Q: The target is holo-[acyl-carrier-protein] synthase from Anoxynatronum, with this sequence: MIIAIGVDIVEISRIQRAMEKSPRFLERILRSSEIKRLMDKGLPVSSAAGYFAAKEAVSKVLGTGIGKIAWHEIEICHDDAGAPGVTLFGSARQIADRKGIDQILVSISHDRCSAIATALGQKMDTRG

The starting design is an 83-residue minibinder: SDMEEVLEEMEETLKEIEELEEKVNESGDGNSKIKKYLKLVKKEFRKLLKAARRYAKSGDPADEKLMEIIAKHFPKNLRAMAN

Predicted structure:
Amino acid sequence: MIIAIGVDIVEISRIQRAMEKSPRFLERILRSSEIKRLMDKGLPVSSAAGYFAAKEAVSKVLGTGIGKIAWHEIEICHDDAGAPGVTLFGSARQIADRKGIDQILVSISHDRCSAIATALGQKMDTRG
Amino acid sequence: SDMEEVLEEMEETLKEIEELEEKVNESGDGNSKIKKYLKLVKKEFRKLLKAARRYAKSGDPADEKLMEIIAKHFPKNLRAMAN
Repeated sequence: MIIAIGVDIVEISRIQRAMEKSPRFLERILRSSEIKRLMDKGLPVSSAAGYFAAKEAVSKVLGTGIGKIAWHEIEICHDDAGAPGVTLFGSARQIADRKGIDQILVSISHDRCSAIATALGQKMDTRG
Repeated sequence: SDMEEVLEEMEETLKEIEELEEKVNESGDGNSKIKKYLKLVKKEFRKLLKAARRYAKSGDPADEKLMEIIAKHFPKNLRAMAN
């Protein structure tokens, strides 16, 4: 059952400028695993913007925004088919547990100018 | 959490989606992949919210099943659009 949804849009040029102004911008936003995946693909700015939008969307699912949780508490991962998924750490994981969010699904898309992400917080049917 | 709390959060989320859609439409890019993606998000979310409202009123297992079917297909429809 879906119990929370977040959507975010970011301009790719904003991410490009941030990367140009600060060599460590991606390190501040992304976990090392995420940076490695981007670097393996040639560090496309559109994909970096997608990760940024995805983390913002996930923070909306949690009801916090970024600030109450850190960027690195959200990891965008990929399965064998390349489909994105979400892993939570620290305060982000604790908030998800408190809200009954068992899984977060994420979808990421972009065009030439913008990246958009949707995050879906799900409660799984479980037996107690 | 109970269904009423979920509905309140869903209604707030719909307002955010509508505001995002307004901003994207003001950009003037009528053929943007982002516009099409966001239109799909809004459409799927309205279907889910309508089904959730119906179930909250009725308590009918058939309405709960409809809500679950919509929720199961929502991520798949987004994935298809994301490519």

What is the site like?

A: It lies mostly on the target's strands, mixing hydrophobic residues such as Ile2, Ile5, Val7, Ile116 and Leu120 with the hydroxyls of Ser107, Ser109 and Thr118. Target helices contribute Lys60 and Lys99. Every structure and binding verdict here is computed rather than measured.

Q: Give me a call on Y37L/R79M: keep, cut, or indifferent?

A: Cut; predicted binding worsens sharply. In the starting binder, Tyr37 on helix 2 hydrogen-bonds to target Ser107 and Thr118, and Arg79 on helix 3 touches target Ala83. Leucine cannot make those side-chain bonds, which may matter, but this candidate cannot be placed reliably on the target, and neither change is isolated.

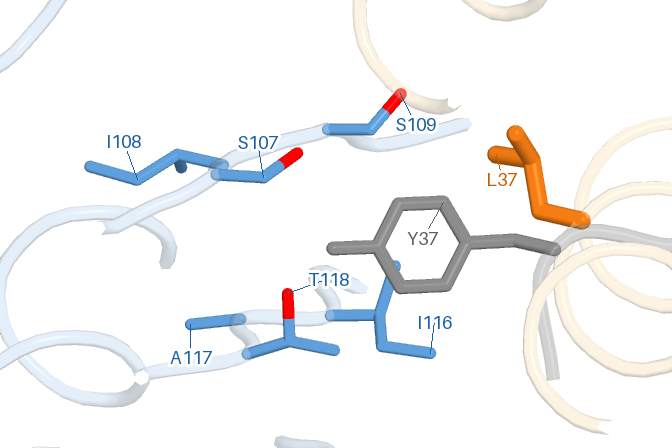
Y37L, with the old side chain gray, the new one orange, and target residues including Ser107, Ser109 and Thr118 blue. The close-ups each come from a single predicted structure, whose polar contacts are dashed; a bond that most other predictions lack is treated as absent in the text.

Q: What's Y37H/P75M likely to do to binding?

A: Enhance it, the prediction says, so this becomes the working design. Binder His37 hydrogen-bonds to target Ser109 and Thr118, a polar match for those hydroxyls. On helix 3, Met75 keeps proline's contacts with target Leu105 and Leu120 and adds Val106 and Ser107. Either change could account for the gain.

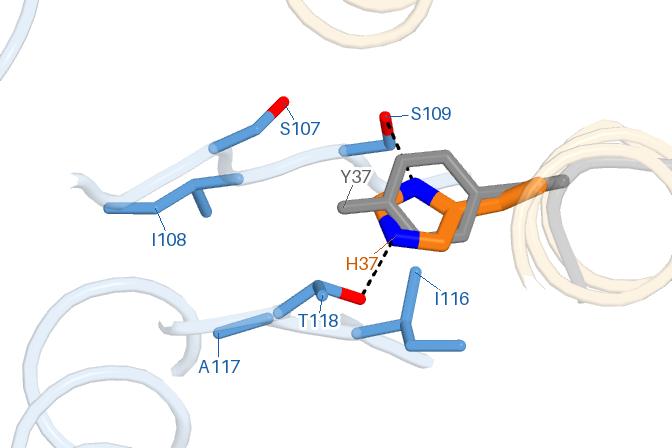
Y37H beside target Ser107, Ser109, Ile116 and Thr118.

Q: In what direction, if any, would I34A move binding?

A: Downward in the prediction, so isoleucine stays. Ile34 on binder helix 2 spans target Asp111, Ser114, Ala115 and Ile116, while alanine reaches only Ile116. The smaller side chain probably leaves this patch underfilled.

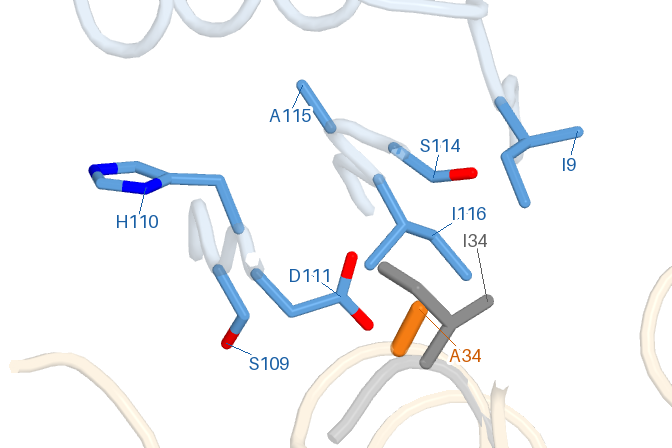
I34A near target Asp111, Ser114, Ala115 and Ile116.

Q: Does A71G make this binder stickier?

A: Yes, it is predicted to be stickier, and it joins the working design. Ala71 on binder helix 3 rests against target Ile2, which glycine only grazes. However, binder Phe74 and Met75 now reach Ile2, and binder Glu64 meets target Met1. Removing the methyl group may let its neighbours settle closer.

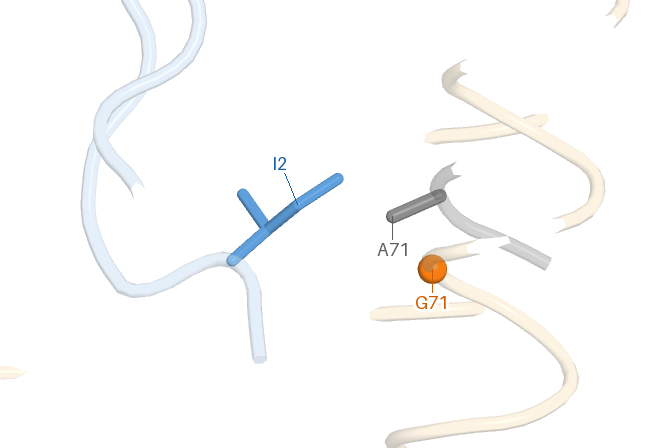
A71G next to target Ile2.

Q: Keep, cut, or indifferent on E9N?

A: Cut; computed binding worsens. Glu9 on binder helix 1 forms a salt bridge with target Lys99, whereas the shorter, neutral asparagine lies against target Ala4. Losing the charge pair plausibly costs more here than new backbone hydrogen bonds elsewhere return.

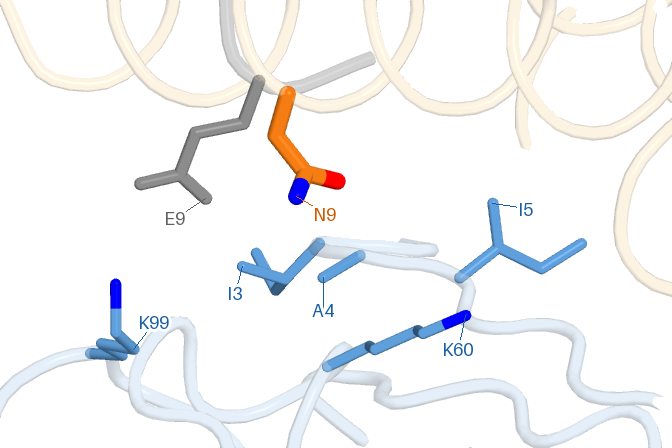
E9N with target Ala4, Ile5 and Lys99.

Q: What should I expect from L20Q/L38Q?

A: Much weaker predicted binding, so both leucines stay. Binder Leu20, on helix 1, contacts target Ile9, and Leu38, on helix 2, contacts target Ile116. The glutamines only brush the surface, and binder His37 loses its bond to target Ser109. Polar amides seem ill suited to this hydrophobic patch, though their separate effects are unknown.

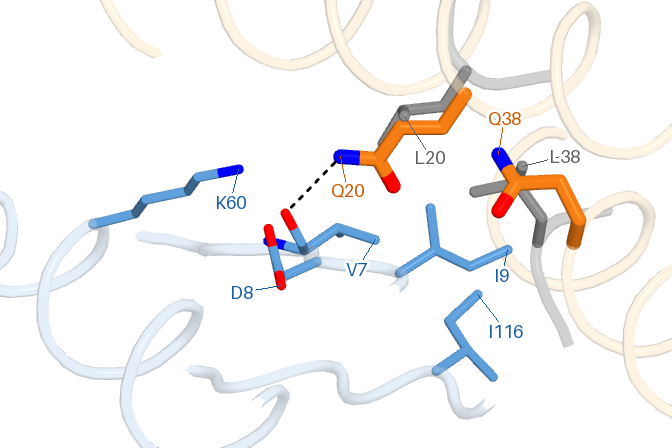
L20Q/L38Q facing target Val7, Ile9 and Ile116.

Q: Which way, if any, does E68D move binding?

A: Predicted binding stays put, and the change is not adopted. Glu68 on binder helix 3 skims target Arg127, and aspartate skims target Met1 instead. Neither seems engaged enough to matter much.

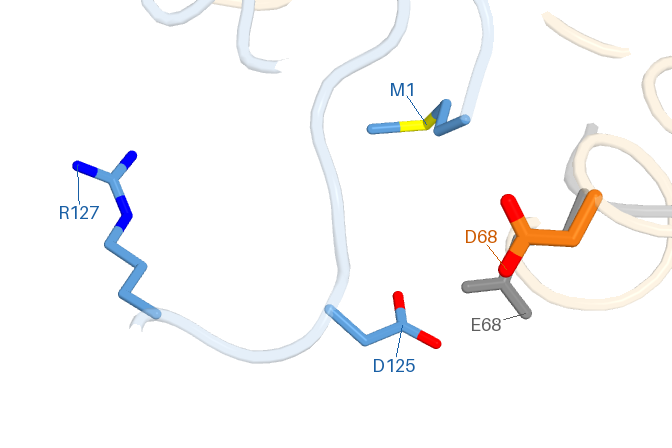
E68D near target Met1, Asp125 and Arg127.

Q: Is the binder stickier with R79K/M81R/A82P?

A: No, it is modelled as far less sticky, and the candidate is dropped. On binder helix 3, Arg79 contacts target Leu105, while lysine hardly reaches target Ser107. Binder position 81 loses its faint contacts, and position 82 moves from target Ser107 to Gly82. The binder shifts, and its His37 loses the bonds to target Ser109 and Thr118. Proline may distort the helix end, but it is not tested alone.

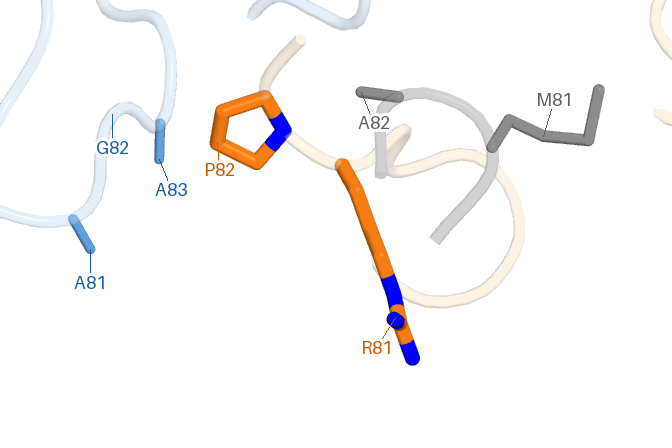
A82P and M81R near target Ala81, Gly82 and Ala83, with the old binder laid onto the new pose.

Q: What's your call on N31Q?

A: Indifferent; predicted binding is flat, so asparagine stays. Asn31, in a binder loop, has no lasting partner, while the longer glutamine hydrogen-bonds to target Ser114. Such a bond may do little more than replace one with water.

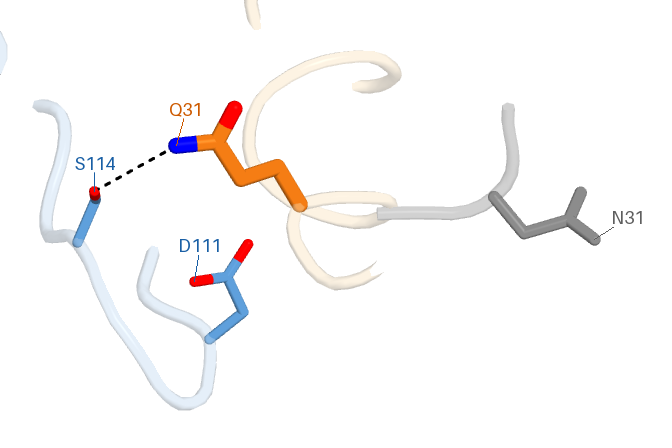
N31Q near target Asp111 and Ser114, with the old binder laid onto the new pose.

Q: What's L20M/F45L/M75I likely to do?

A: It is expected to enhance binding, and all three changes enter the working design. Binder Met20 keeps leucine's contact with target Ile9 and adds Val7. Leu45 on binder helix 2 meets target Ile5 as phenylalanine does, and binder Ile75 retains target Ile2, Leu105 and Gln122.

Along binder helix 1, Met10 gains target Ile2, Thr13 bonds to the backbone of target Ile5, and Glu16 forms a salt bridge with target Lys60. Reshaping these hydrophobic side chains may seat that helix better, though no single change can take the credit.

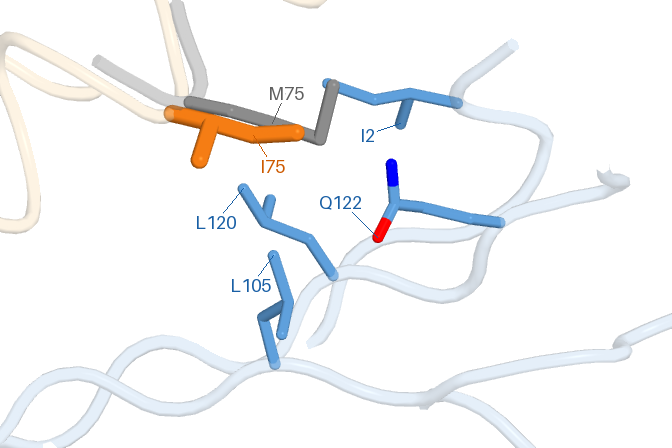
M75I among target Ile2, Leu105, Leu120 and Gln122.

Q: In what direction would E9N/I75M move binding?

A: Neither; computed binding holds about level, and the working design stands. Binder Asn9 again gives up target Lys99, but this time bonds to the backbone of target Ile5 as well as touching Ala4. Binder Met75 keeps isoleucine's partners. The new bond or the methionine might offset the lost salt bridge.

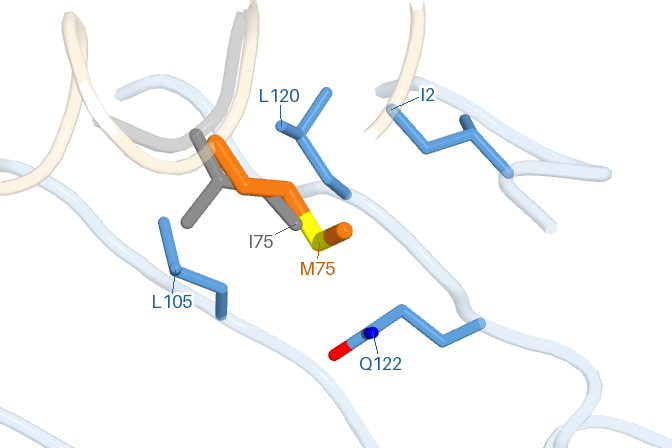
I75M beside target Ile2, Leu105, Leu120 and Gln122.

Q: Does H37Y/M67Y/E68T make it stickier?

A: No, about equally sticky by prediction, so it is set aside. Binder Tyr37 bonds to target Ser107 and Thr118, where histidine bonds to Ser109 and Thr118. On helix 3, Tyr67 keeps target Met1 and adds a bond to the Ile2 backbone, while Thr68 removes a negative charge near target Asp125. Binder Ile34, Leu38 and Val41 each lose some packing, which may cancel those gains.

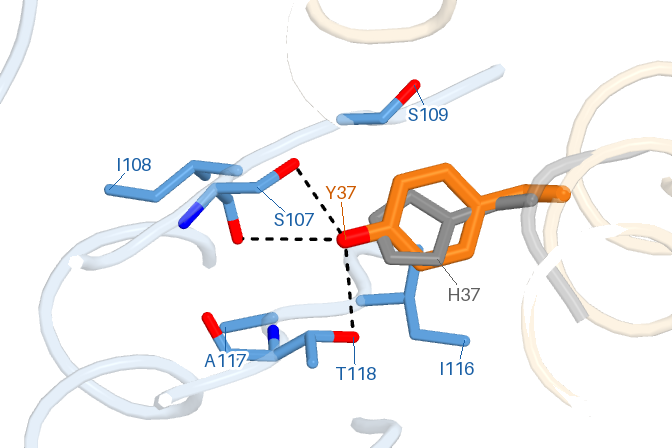
H37Y over target Ser107, Ser109, Ile116 and Thr118.

Q: Keep, cut, or indifferent on V41Q/I75M?

A: Cut; predicted binding falls steeply. Val41 on binder helix 2 sits against target Thr118, and glutamine adds a hydrogen bond there and a contact with target Val7. But binder position 75 trades target Ile2 and Gln122 for Leu120, and packing thins elsewhere. Since Met75 is tolerated in other candidates, suspicion falls on fitting a longer, polar residue at 41, or on the combination.

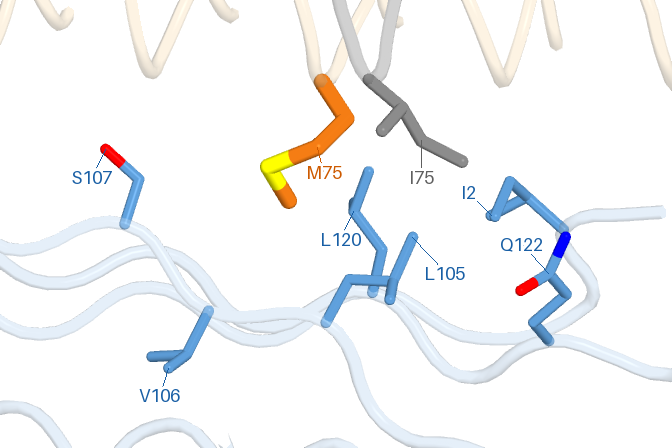
I75M with target Ile2, Leu105, Leu120 and Gln122.

Q: What's the likely effect of K33R/F74I/M81V?

A: Next to nothing in the prediction, so none is carried forward. On binder helix 2, Arg33 adds target His110 to lysine's contact with Ser109. Binder Val81 makes a backbone hydrogen bond to that serine, which methionine only brushes. Against that, Ile74 on helix 3 keeps target Ile2 and Leu120 but lacks phenylalanine's reach to Ile5. Gains and losses may balance.

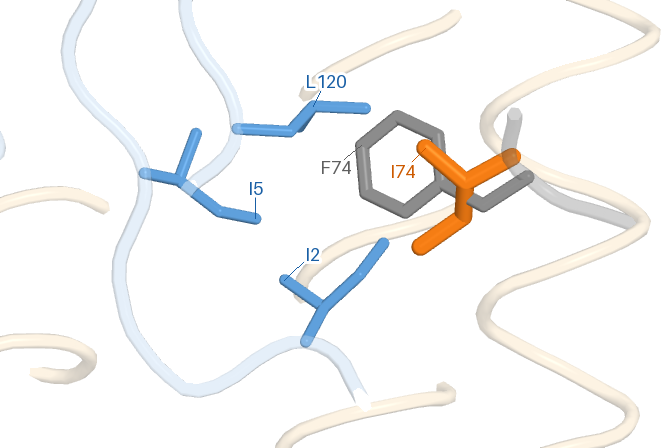
F74I against target Ile2, Ile5 and Leu120.

Q: Which way would V6S/I34Y/F74I move binding?

A: Far downward, as modelled, so the working design is unchanged. On binder helix 1, Ser6 swaps valine's packing against target Ile3 for a bond to its backbone. Binder Tyr34 loses isoleucine's contacts with target His110 and Ala115, and Ile74 again misses target Ile5. F74I also appears in a neutral candidate, so lost hydrophobic surface at 6 or poor shape at 34 seems likelier to be responsible.

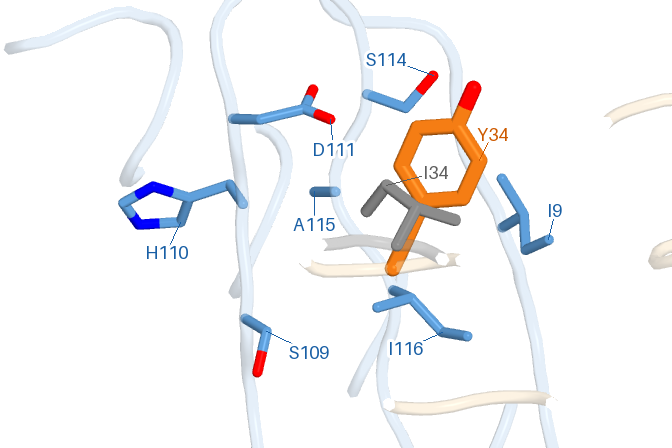
I34Y among target His110, Asp111, Ser114, Ala115 and Ile116.

Q: Does G30E/R46K/E68D make the binder stickier?

A: No, its predicted grip is about the same, and it is not adopted. Binder positions 30, in a loop, and 46, on helix 2, have no stable target partner before or after. Binder Asp68 exchanges glutamate's closeness to target Asp125 for a bond to the backbone of target Met1. That looks helpful, and the contacts do not explain the flat result.

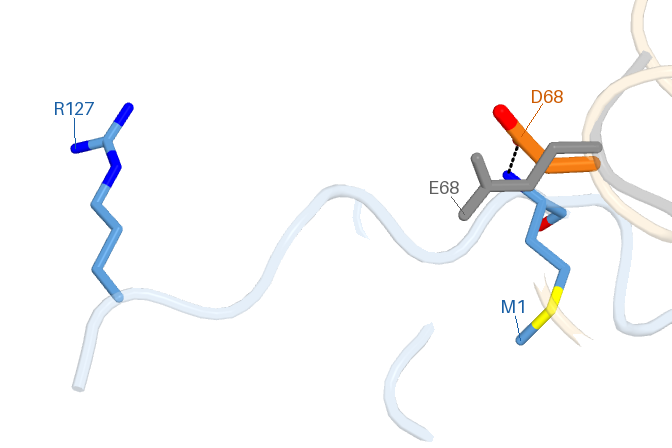
E68D beside target Met1 and Arg127.

Q: Which design comes out best overall?

A: The one carrying L20M/Y37H/F45L/A71G/P75I. It is predicted to bind far better than the start, with a confidently modelled interface.

Its sequence is: SDMEEVLEEMEETLKEIEEMEEKVNESGDGNSKIKKHLKLVKKELRKLLKAARRYAKSGDPADEKLMEIIGKHFIKNLRAMAN

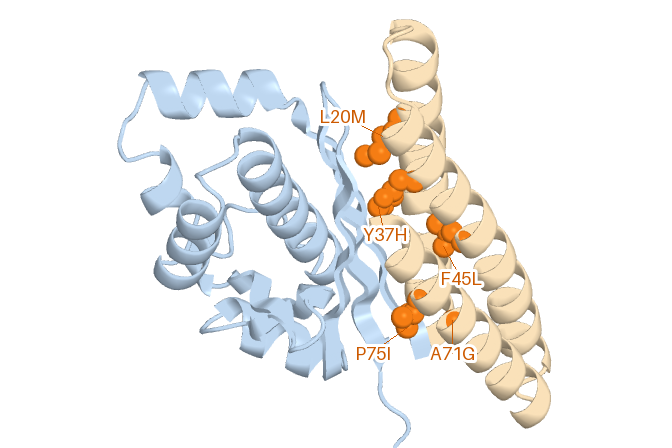
The final complex, with the target pale blue, the binder pale orange, and side chains that differ from the start as orange spheres.

Q: So what does this target want from a binder?

A: The predictions favor close hydrophobic cover of its strands. Binder Val6, Met10, Ile17 and Met20 follow the target from Ile2 to Ile9. Binder Ile34 and Leu38 cover target Ile116, Val41 meets target Thr118, and Leu45, Phe74, Ile75 and Leu78 spread over target Ile2, Ile5, Leu105 and Leu120. Glycine is favored over alanine at binder position 71, apparently to make room.

They also favor a hydrogen-bonding ring, histidine or tyrosine, at binder position 37, facing the target's hydroxyls. Binder Glu9 and Glu16 pair with target Lys99 and Lys60, although the need for Glu9 depends on context.

They disfavor shrinking binder Ile34. With less certainty, because the changes come in groups, they disfavor polar residues at binder positions 6, 20, 38 and 41, tyrosine at 34, leucine at 37 and proline at 82. Extra hydrogen bonds at the edge of the site bring little predicted benefit, so preserving the packing comes first.